# Designing an antibody against a UspA domain-containing protein

The target is a UspA domain-containing protein from Halobacteria: MYTVLVAIDDDRERALEQAEAIADLPGRDEVEAILFHNFEDNPEGASVNQVAAVRRAREKLEDAGVTVQLAEGSGESTESILDAADDHDVDAVCVAARKRTPAGKVLFGSVTQGVILSSSRPVIVCGEA

The starting antibody Fv, with its heavy (H:) and light (L:) chains each numbered sequentially: VH: QVQLQQSGPRLVRPSQTLSLTCAISGDSITNSKYAWSWIRQSPSRGLEWLGRTLYVEEWFNDYAVSVKSRITVNPDTSRNQFTLQLNSVTPEDTALYYCARGVFLGGVEYFDYWGQGTLVTVSS VL: QSALTQPASVSGSPGQSITISCTGTSSDVRLIDRVTWYQQHPDKAPKVLLYYVNKRPSGVSSRFSGSKSGNTASLTISGLQAEDQADYHCSSLLGNLEPVFGGGTKLTVL

The predicted pose of the binder on its target:
Amino acid sequence: MYTVLVAIDDDRERALEQAEAIADLPGRDEVEAILFHNFEDNPEGASVNQVAAVRRAREKLEDAGVTVQLAEGSGESTESILDAADDHDVDAVCVAARKRTPAGKVLFGSVTQGVILSSSRPVIVCGEA
Amino acid sequence: QVQLQQSGPRLVRPSQTLSLTCAISGDSITNSKYAWSWIRQSPSRGLEWLGRTLYVEEWFNDYAVSVKSRITVNPDTSRNQFTLQLNSVTPEDTALYYCARGVFLGGVEYFDYWGQGTLVTVSS
Amino acid sequence: QSALTQPASVSGSPGQSITISCTGTSSDVRLIDRVTWYQQHPDKAPKVLLYYVNKRPSGVSSRFSGSKSGNTASLTISGLQAEDQADYHCSSLLGNLEPVFGGGTKLTVL
């Protein structure tokens, strides 16, 4: 199995774009997606099962025949994503491409930029036309 | 105080649909902190989780792989209840059926309130 | 075959400590990190004792404690009492977050 950690925030559109990118990979029947959501402040102990964006991404991937696991973390998002990638020993990390800019310039959010700069694994940057 | 009250027939013939209802009092079925599950228990297989419904901005369902082709769990917001429908039953579906409220806590789910249980026998 | 294995039965005398094991059948030790324990008396629904290996809900006696080592989670009941005679189930979540239960352990208090 080729394993990808897919870092999903609360935005459903970005999550679906990430799911579509993974579903379009060659050999998707040999791909395992770990849908990861980070809760920056989680005193109640929320679960990734309670994140609608994650559930929609899961449905898209499962409909495409991709094996899916779910995971969550807490604390600082960049560190949490990189820690989860290590804990699951993934082959790659998938992050959202862009925060919106009215001027058409490409900006990465601070989490996406942090993951790109700090990951020792391939980073798949998804989304943006 | 949360209570789960089950209802439904106790005898079902093979190939028919098993249908059970769980009425919730003391909480709302749309409370996004919880999921609403069906779990069954038999001497040969012990406790088995069958499926759940939960409301997070919209309704989602999850089903155990072993029954996914035959199961439906439907919420009813107006009556604050949820149902189990298990199609094409066989004697192997004979079990004590429970509904239960699931509590999600960072990477775990546990069931803190259970219905009274309904022993369903699948027999000719 | 369940993803979690428990002994079929254990026994102990009043006042003793006993331990019930829950072992994962796969090499993924994260299954054991998420273990929940239930107590079930005859003709009653299960009642949660511990979650997340060793967390105790309000109202559960401190005589119930949990631990893990390797691919095994353990429930320990100290100061065994007659009312502890019951079935005990471990439970966890698979990677797709499907709940799974062990086969259950019957505790007899002699």

All structures and binding effects here are predicted by computation, and none was measured in an experiment.

## CDR-L3 at the target's strand, with CDR-H2

What does the substitution L:Gly95→Asn do to the starting design?

Result: It is computed to be unfavorable, so the starting design remains the baseline. In CDR-L3, L:Gly95 makes a backbone-to-backbone hydrogen bond with Leu70 on a target strand. Asparagine keeps that bond and also rests against target Gln69, so lost contacts do not explain the result. The loop may need a backbone shape that glycine adopts more easily.

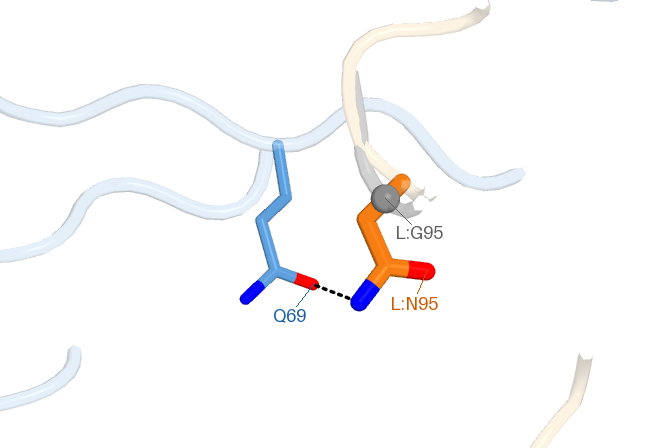
L:Gly95→Asn beside target Gln69, with the old residue in gray, the new side chain in orange and the target in blue. Dashes in these pictures mark polar contacts in a single prediction; the text goes by what most predictions agree on, which may be fewer bonds.

What happens when H:Leu54→Phe is combined with L:Gly95→Asp?

Result: The pair is predicted to impair binding severely and is discarded. In the baseline, H:Leu54 of CDR-H2 only grazes target Asn49 and Arg55, while L:Gly95 bonds to the target backbone. The candidate cannot be placed reliably on the target, so its contacts are unknown, and this comparison alone cannot divide the blame between the bulkier ring and the added charge.

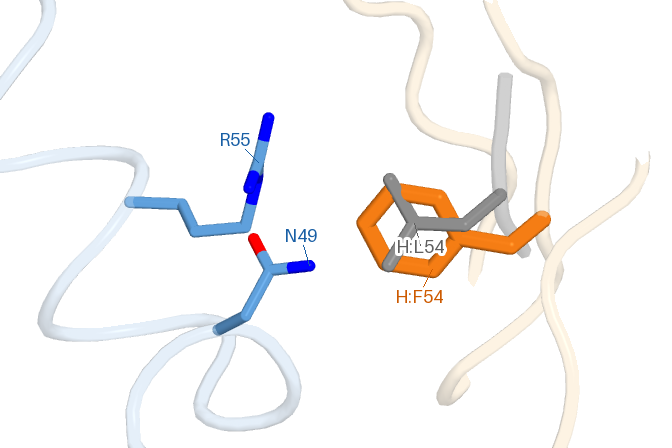
H:Leu54→Phe near target Asn49 and Arg55.

How does L:Gly95→Asp fare alone?

Result: It is expected to hurt, and the baseline stands. Aspartate lies against target Gln69, but the backbone bond to target Leu70 disappears. Asparagine scored poorly even with that bond, so the shared problem is probably the loss of glycine's small size or flexibility. The penalty is milder than the pair's, suggesting that H:Phe54 added harm in that combination.

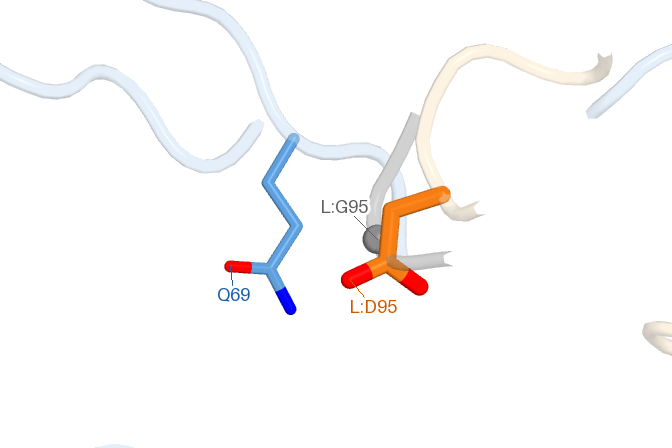
L:Gly95→Asp beside target Gln69.

## The heavy-chain loops CDR-H3 and CDR-H2

What is the effect of H:Gly107→Pro?

Result: It is predicted to improve binding and becomes the baseline. This CDR-H3 position trades a backbone hydrogen bond to target Glu72 for packing against the same residue, as proline has no amide hydrogen to donate. Neighboring H:Gly106 gains a backbone bond to target Ser47, while L:Arg30 loses its hydrogen bond to target His88. Proline's ring restricts the backbone and may hold the loop in a shape that suits the target.

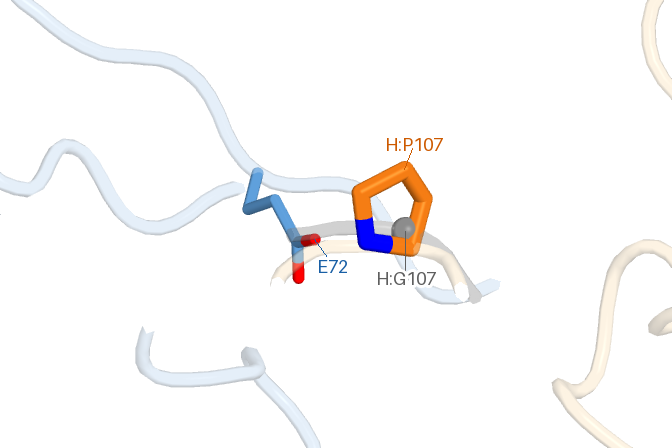
H:Gly107→Pro beside target Glu72.

What follows from making H:Leu54→Ser and H:Pro107→Gly together?

Result: The candidate is about level by the score, so the baseline is kept. H:Leu54, which now packs against target Arg55, gives way to a serine that hydrogen-bonds to it, and glycine restores the backbone bond to target Glu72.

Elsewhere, H:Lys68 gains a salt bridge to target Glu62 and L:Arg30 bonds to target His88 again, but H:Arg52 approaches the like charge of target Arg58. Target Ser47 loses its contacts with H:Phe104 and H:Gly106, and target Asn49 its packing with L:Leu97. Serine may offset the removal of proline, though it is not tested alone.

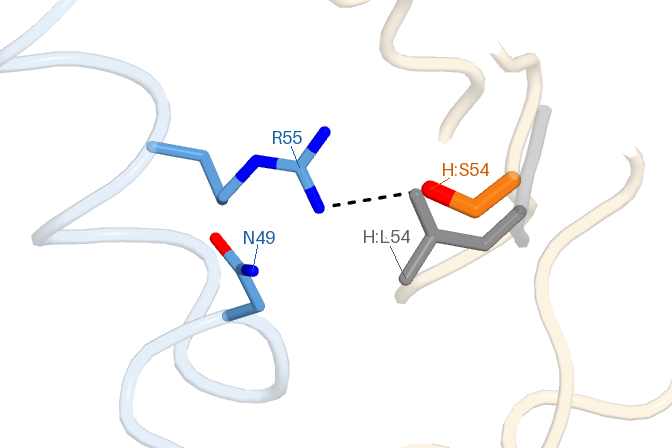
H:Leu54→Ser near target Asn49 and Arg55.

How does the design respond to H:Glu58→Trp with H:Phe60→Tyr?

Result: The pair is computed to be favorable, and both substitutions are carried forward. H:Glu58 forms salt bridges with target Arg12 and Arg56, whereas tryptophan finds no lasting partner. H:Phe60 lies against Ala52, Arg55 and Arg56 on a target helix, and tyrosine retains only the Arg55 packing. Meanwhile, H:Val56 and H:Glu57 settle against target Ala52. CDR-H2 may be seated better as a whole, but neither substitution can be credited separately.

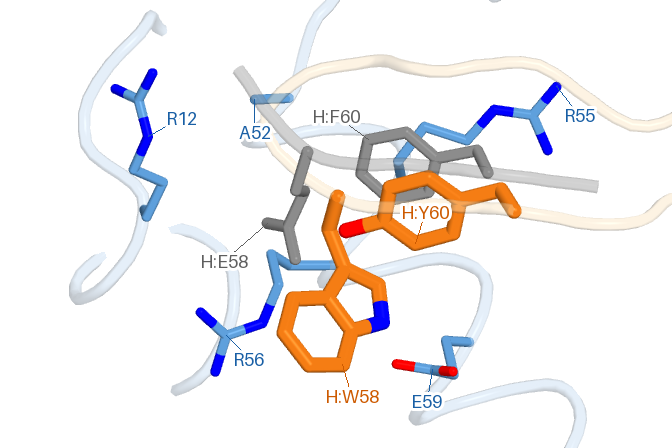
H:Glu58→Trp and H:Phe60→Tyr with target Arg12, Ala52, Arg55, Arg56 and Glu59.

## The target's loop around Asn49 and the adjoining helix

What does L:Asn96→Gly do?

Result: It is expected to help and joins the baseline. The backbone hydrogen bond at this CDR-L3 position switches from target Arg58 to target Asn49. Packing appears between H:Pro107 and target Glu72, a contact that comes and goes, and between L:Val29 and target His88. L:Arg30 leaves that histidine for a salt bridge with target Asp87, and L:Leu97 stops packing against target Asn49. Glycine's flexibility plausibly lets the light-chain loops resettle.

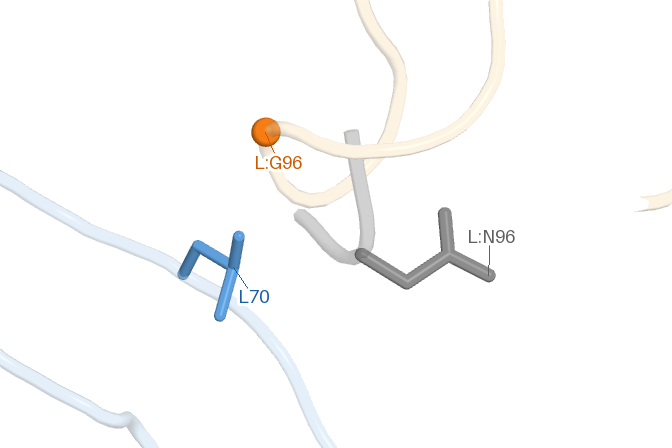
L:Asn96→Gly near target Leu70, with the old binder superimposed on the new pose.

What happens with the reversal H:Trp58→Glu?

Result: It is computed to be roughly neutral, and tryptophan stays. The tryptophan merely brushes target Arg56, while glutamate forms a salt bridge with it. However, packing is lost between H:Glu57 and target Ala52, H:Leu105 and target Gly45, and H:Pro107 and target Glu72. The charge pairing and the lost packing may cancel.

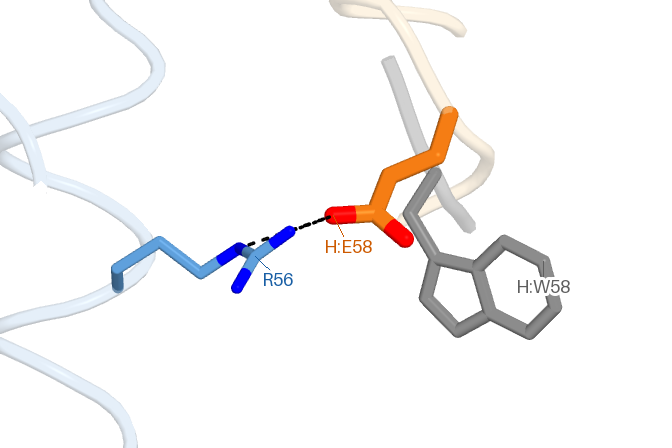
H:Trp58→Glu beside target Arg56.

How do H:Ser32→Tyr and H:Phe104→Lys perform together?

Result: This candidate is far inferior by the score and is dropped. In the baseline, H:Ser32 of CDR-H1 bonds through its backbone to target Gln50, and H:Phe104 of CDR-H3 lies across target Ser47, Asn49 and Gln50. No trustworthy arrangement of the new complex emerges. Replacing a broad aromatic surface with a flexible, charged chain is a plausible cause, but the tyrosine could also contribute.

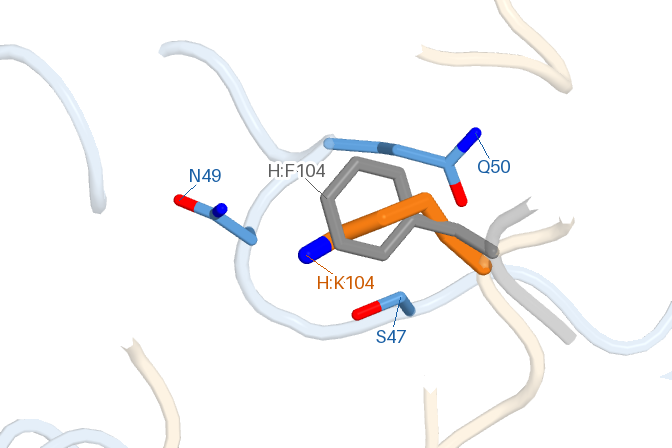
H:Phe104→Lys with target Ser47, Asn49 and Gln50.

What is the effect of H:Tyr60→Phe?

Result: Predicted binding is essentially unchanged, so tyrosine is retained. In the current baseline it packs against target Arg55 and hydrogen-bonds to target Arg56. Phenylalanine keeps the packing without the bond, suggesting that the ring matters more than the hydroxyl. Since H:Trp58 and H:Tyr60 can each be reverted with little effect in this background, their joint gain cannot be assigned to either.

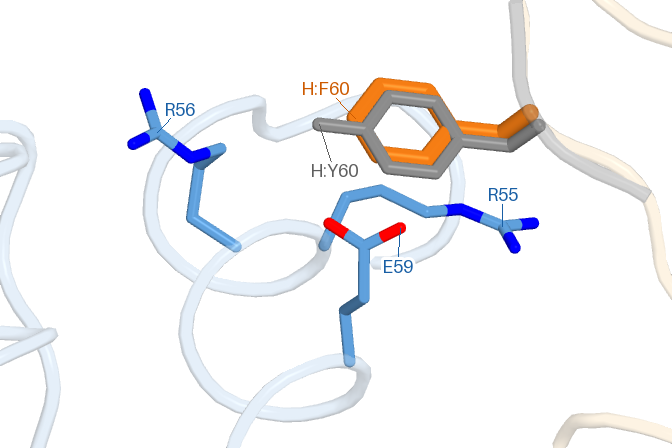
H:Tyr60→Phe with target Arg55, Arg56 and Glu59.

And what of H:Tyr60→Arg?

Result: It is computed to be strongly unfavorable, and the baseline holds. The substitution removes the tyrosine that engages target Arg55 and Arg56, and the modelled complex is too uncertain to show what replaces those contacts. A likely explanation is that arginine gives up the ring shared by tyrosine and phenylalanine while bringing positive charge to an arginine-rich helix.

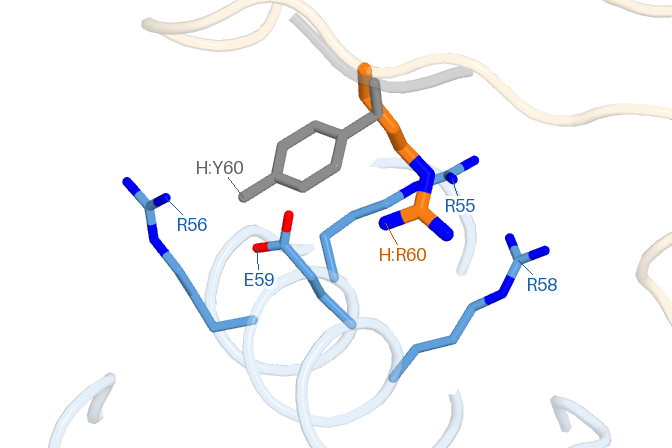
H:Tyr60→Arg superimposed on the baseline pose, with target Arg55, Arg56, Arg58 and Glu59.

## CDR-H1 and the CDR3 loops

What does H:Ser32→Met change?

Result: It is expected neither to help nor to hurt appreciably, and serine remains. Both residues make the same backbone hydrogen bond to target Gln50. A main-chain contact need not depend on the side chain, which probably explains why a longer, nonpolar residue is tolerated.

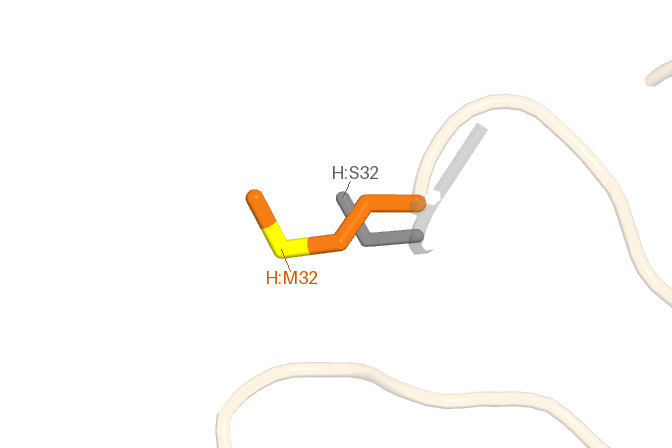
H:Ser32→Met, with no target residue near enough to be drawn.

How does L:Leu97→Asp fare?

Result: It is predicted to impair binding greatly and is not adopted. In the baseline, this CDR-L3 leucine nestles against target Arg58 and Leu70. The aspartate candidate has no dependable placement from which to read contacts. Although an acid might pair with the arginine, the site seems to need nonpolar packing, and stripping water from a carboxylate beside the target's leucine would be costly.

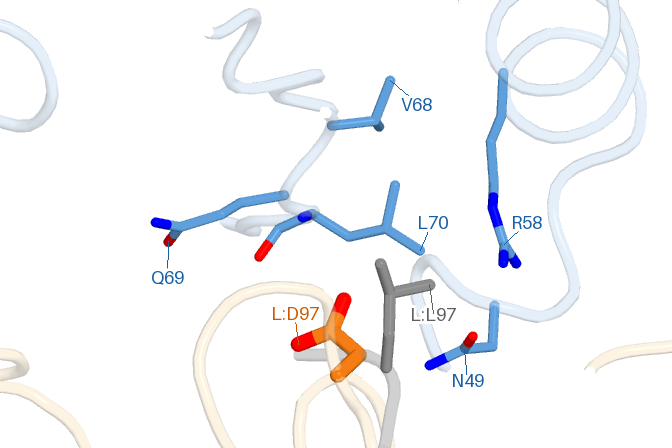
L:Leu97→Asp superimposed on the baseline pose, with target Asn49, Arg58, Val68, Gln69 and Leu70.

What follows from H:Pro107→Asn?

Result: The candidate is inferior by the score, so proline stays. Asparagine packs against target Glu72 as proline does and adds a backbone hydrogen bond to it, so the contacts do not account for the decline. Together with the earlier gain over glycine, this suggests that proline's value lies in shaping the loop.

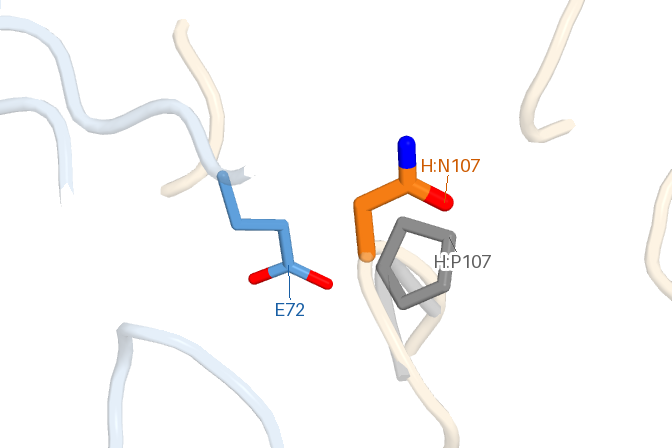
H:Pro107→Asn beside target Glu72.

What happens with L:Leu93→Tyr?

Result: It is expected to hurt substantially, and leucine is kept. This CDR-L3 leucine makes only glancing contact with target Asn49, whereas tyrosine hydrogen-bonds to it. In CDR-L1, however, L:Val29 loses its packing against target His88 and L:Arg30 its salt bridge to target Asp87. The larger ring may shift the light-chain loops at a cost that the new bond cannot repay.

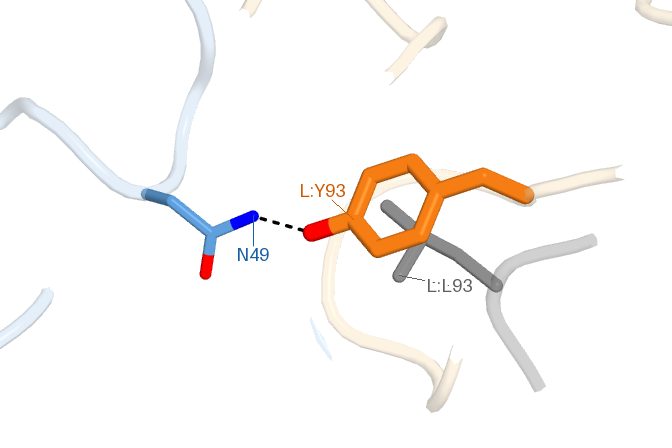
L:Leu93→Tyr beside target Asn49.

How does the design respond to H:Lys33→Arg?

Result: The substitution is computed to be about neutral and is not carried forward. Arginine preserves this CDR-H1 position's backbone bond to target Gln50 and adds a salt bridge to target Glu44, like the one lysine makes in the starting design. L:Val29 loses its packing against target His88. The changes may balance, or the salt bridge may simply be worth little.

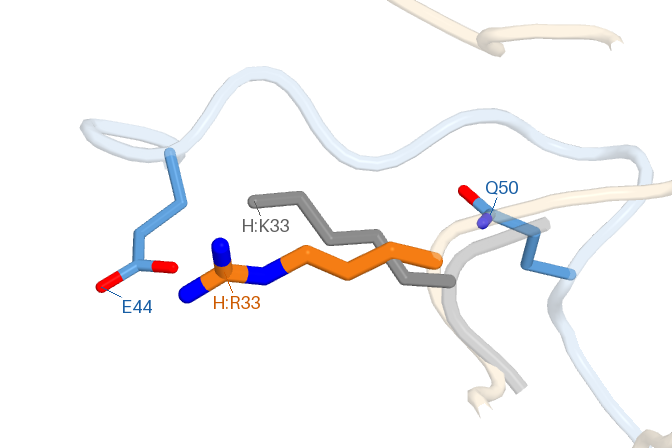
H:Lys33→Arg with target Glu44 and Gln50.

## The whole interface

The best design carries H:Glu58→Trp, H:Phe60→Tyr, H:Gly107→Pro and L:Asn96→Gly. It is far superior to the starting design by the score, and its interface is predicted with confidence.

Its sequence is: VH: QVQLQQSGPRLVRPSQTLSLTCAISGDSITNSKYAWSWIRQSPSRGLEWLGRTLYVEWWYNDYAVSVKSRITVNPDTSRNQFTLQLNSVTPEDTALYYCARGVFLGPVEYFDYWGQGTLVTVSS VL: QSALTQPASVSGSPGQSITISCTGTSSDVRLIDRVTWYQQHPDKAPKVLLYYVNKRPSGVSSRFSGSKSGNTASLTISGLQAEDQADYHCSSLLGGLEPVFGGGTKLTVL

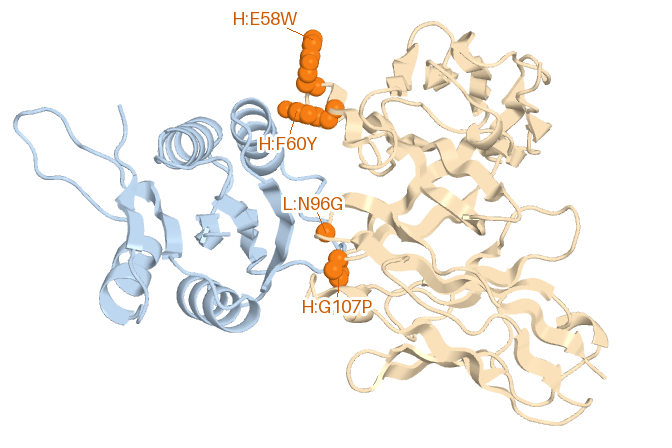
The final complex, with the target in pale blue, the binder in pale orange and the side chains that differ from the start as orange spheres.

Along the target's strand, the predictions favor a CDR-L3 with glycines at L:95 and L:96, whose backbones bond to target Leu70 and Asn49, followed by nonpolar L:Leu97 against target Arg58 and Leu70. In CDR-H3 they favor rigid proline at H:107, beside target Glu72. Aromatic H:Phe104 covers the target's loop and appears worth keeping, though it is changed only as part of a pair.

At the target's helices, the predictions favor an aromatic ring at H:60, either tyrosine or phenylalanine, against target Arg55. The acidic H:Glu57 and H:Asp62 pair with target arginines in the model, but neither is varied. There is latitude for serine or methionine at H:32, lysine or arginine at H:33, and tryptophan or glutamate at H:58.

The predictions argue against arginine at H:60, aspartate at L:97, asparagine or aspartate at L:95, asparagine at H:107, and a bulky ring at L:93 or, probably, H:54. Overall, they favor preserving loop shape and existing packing over adding an isolated hydrogen bond or salt bridge.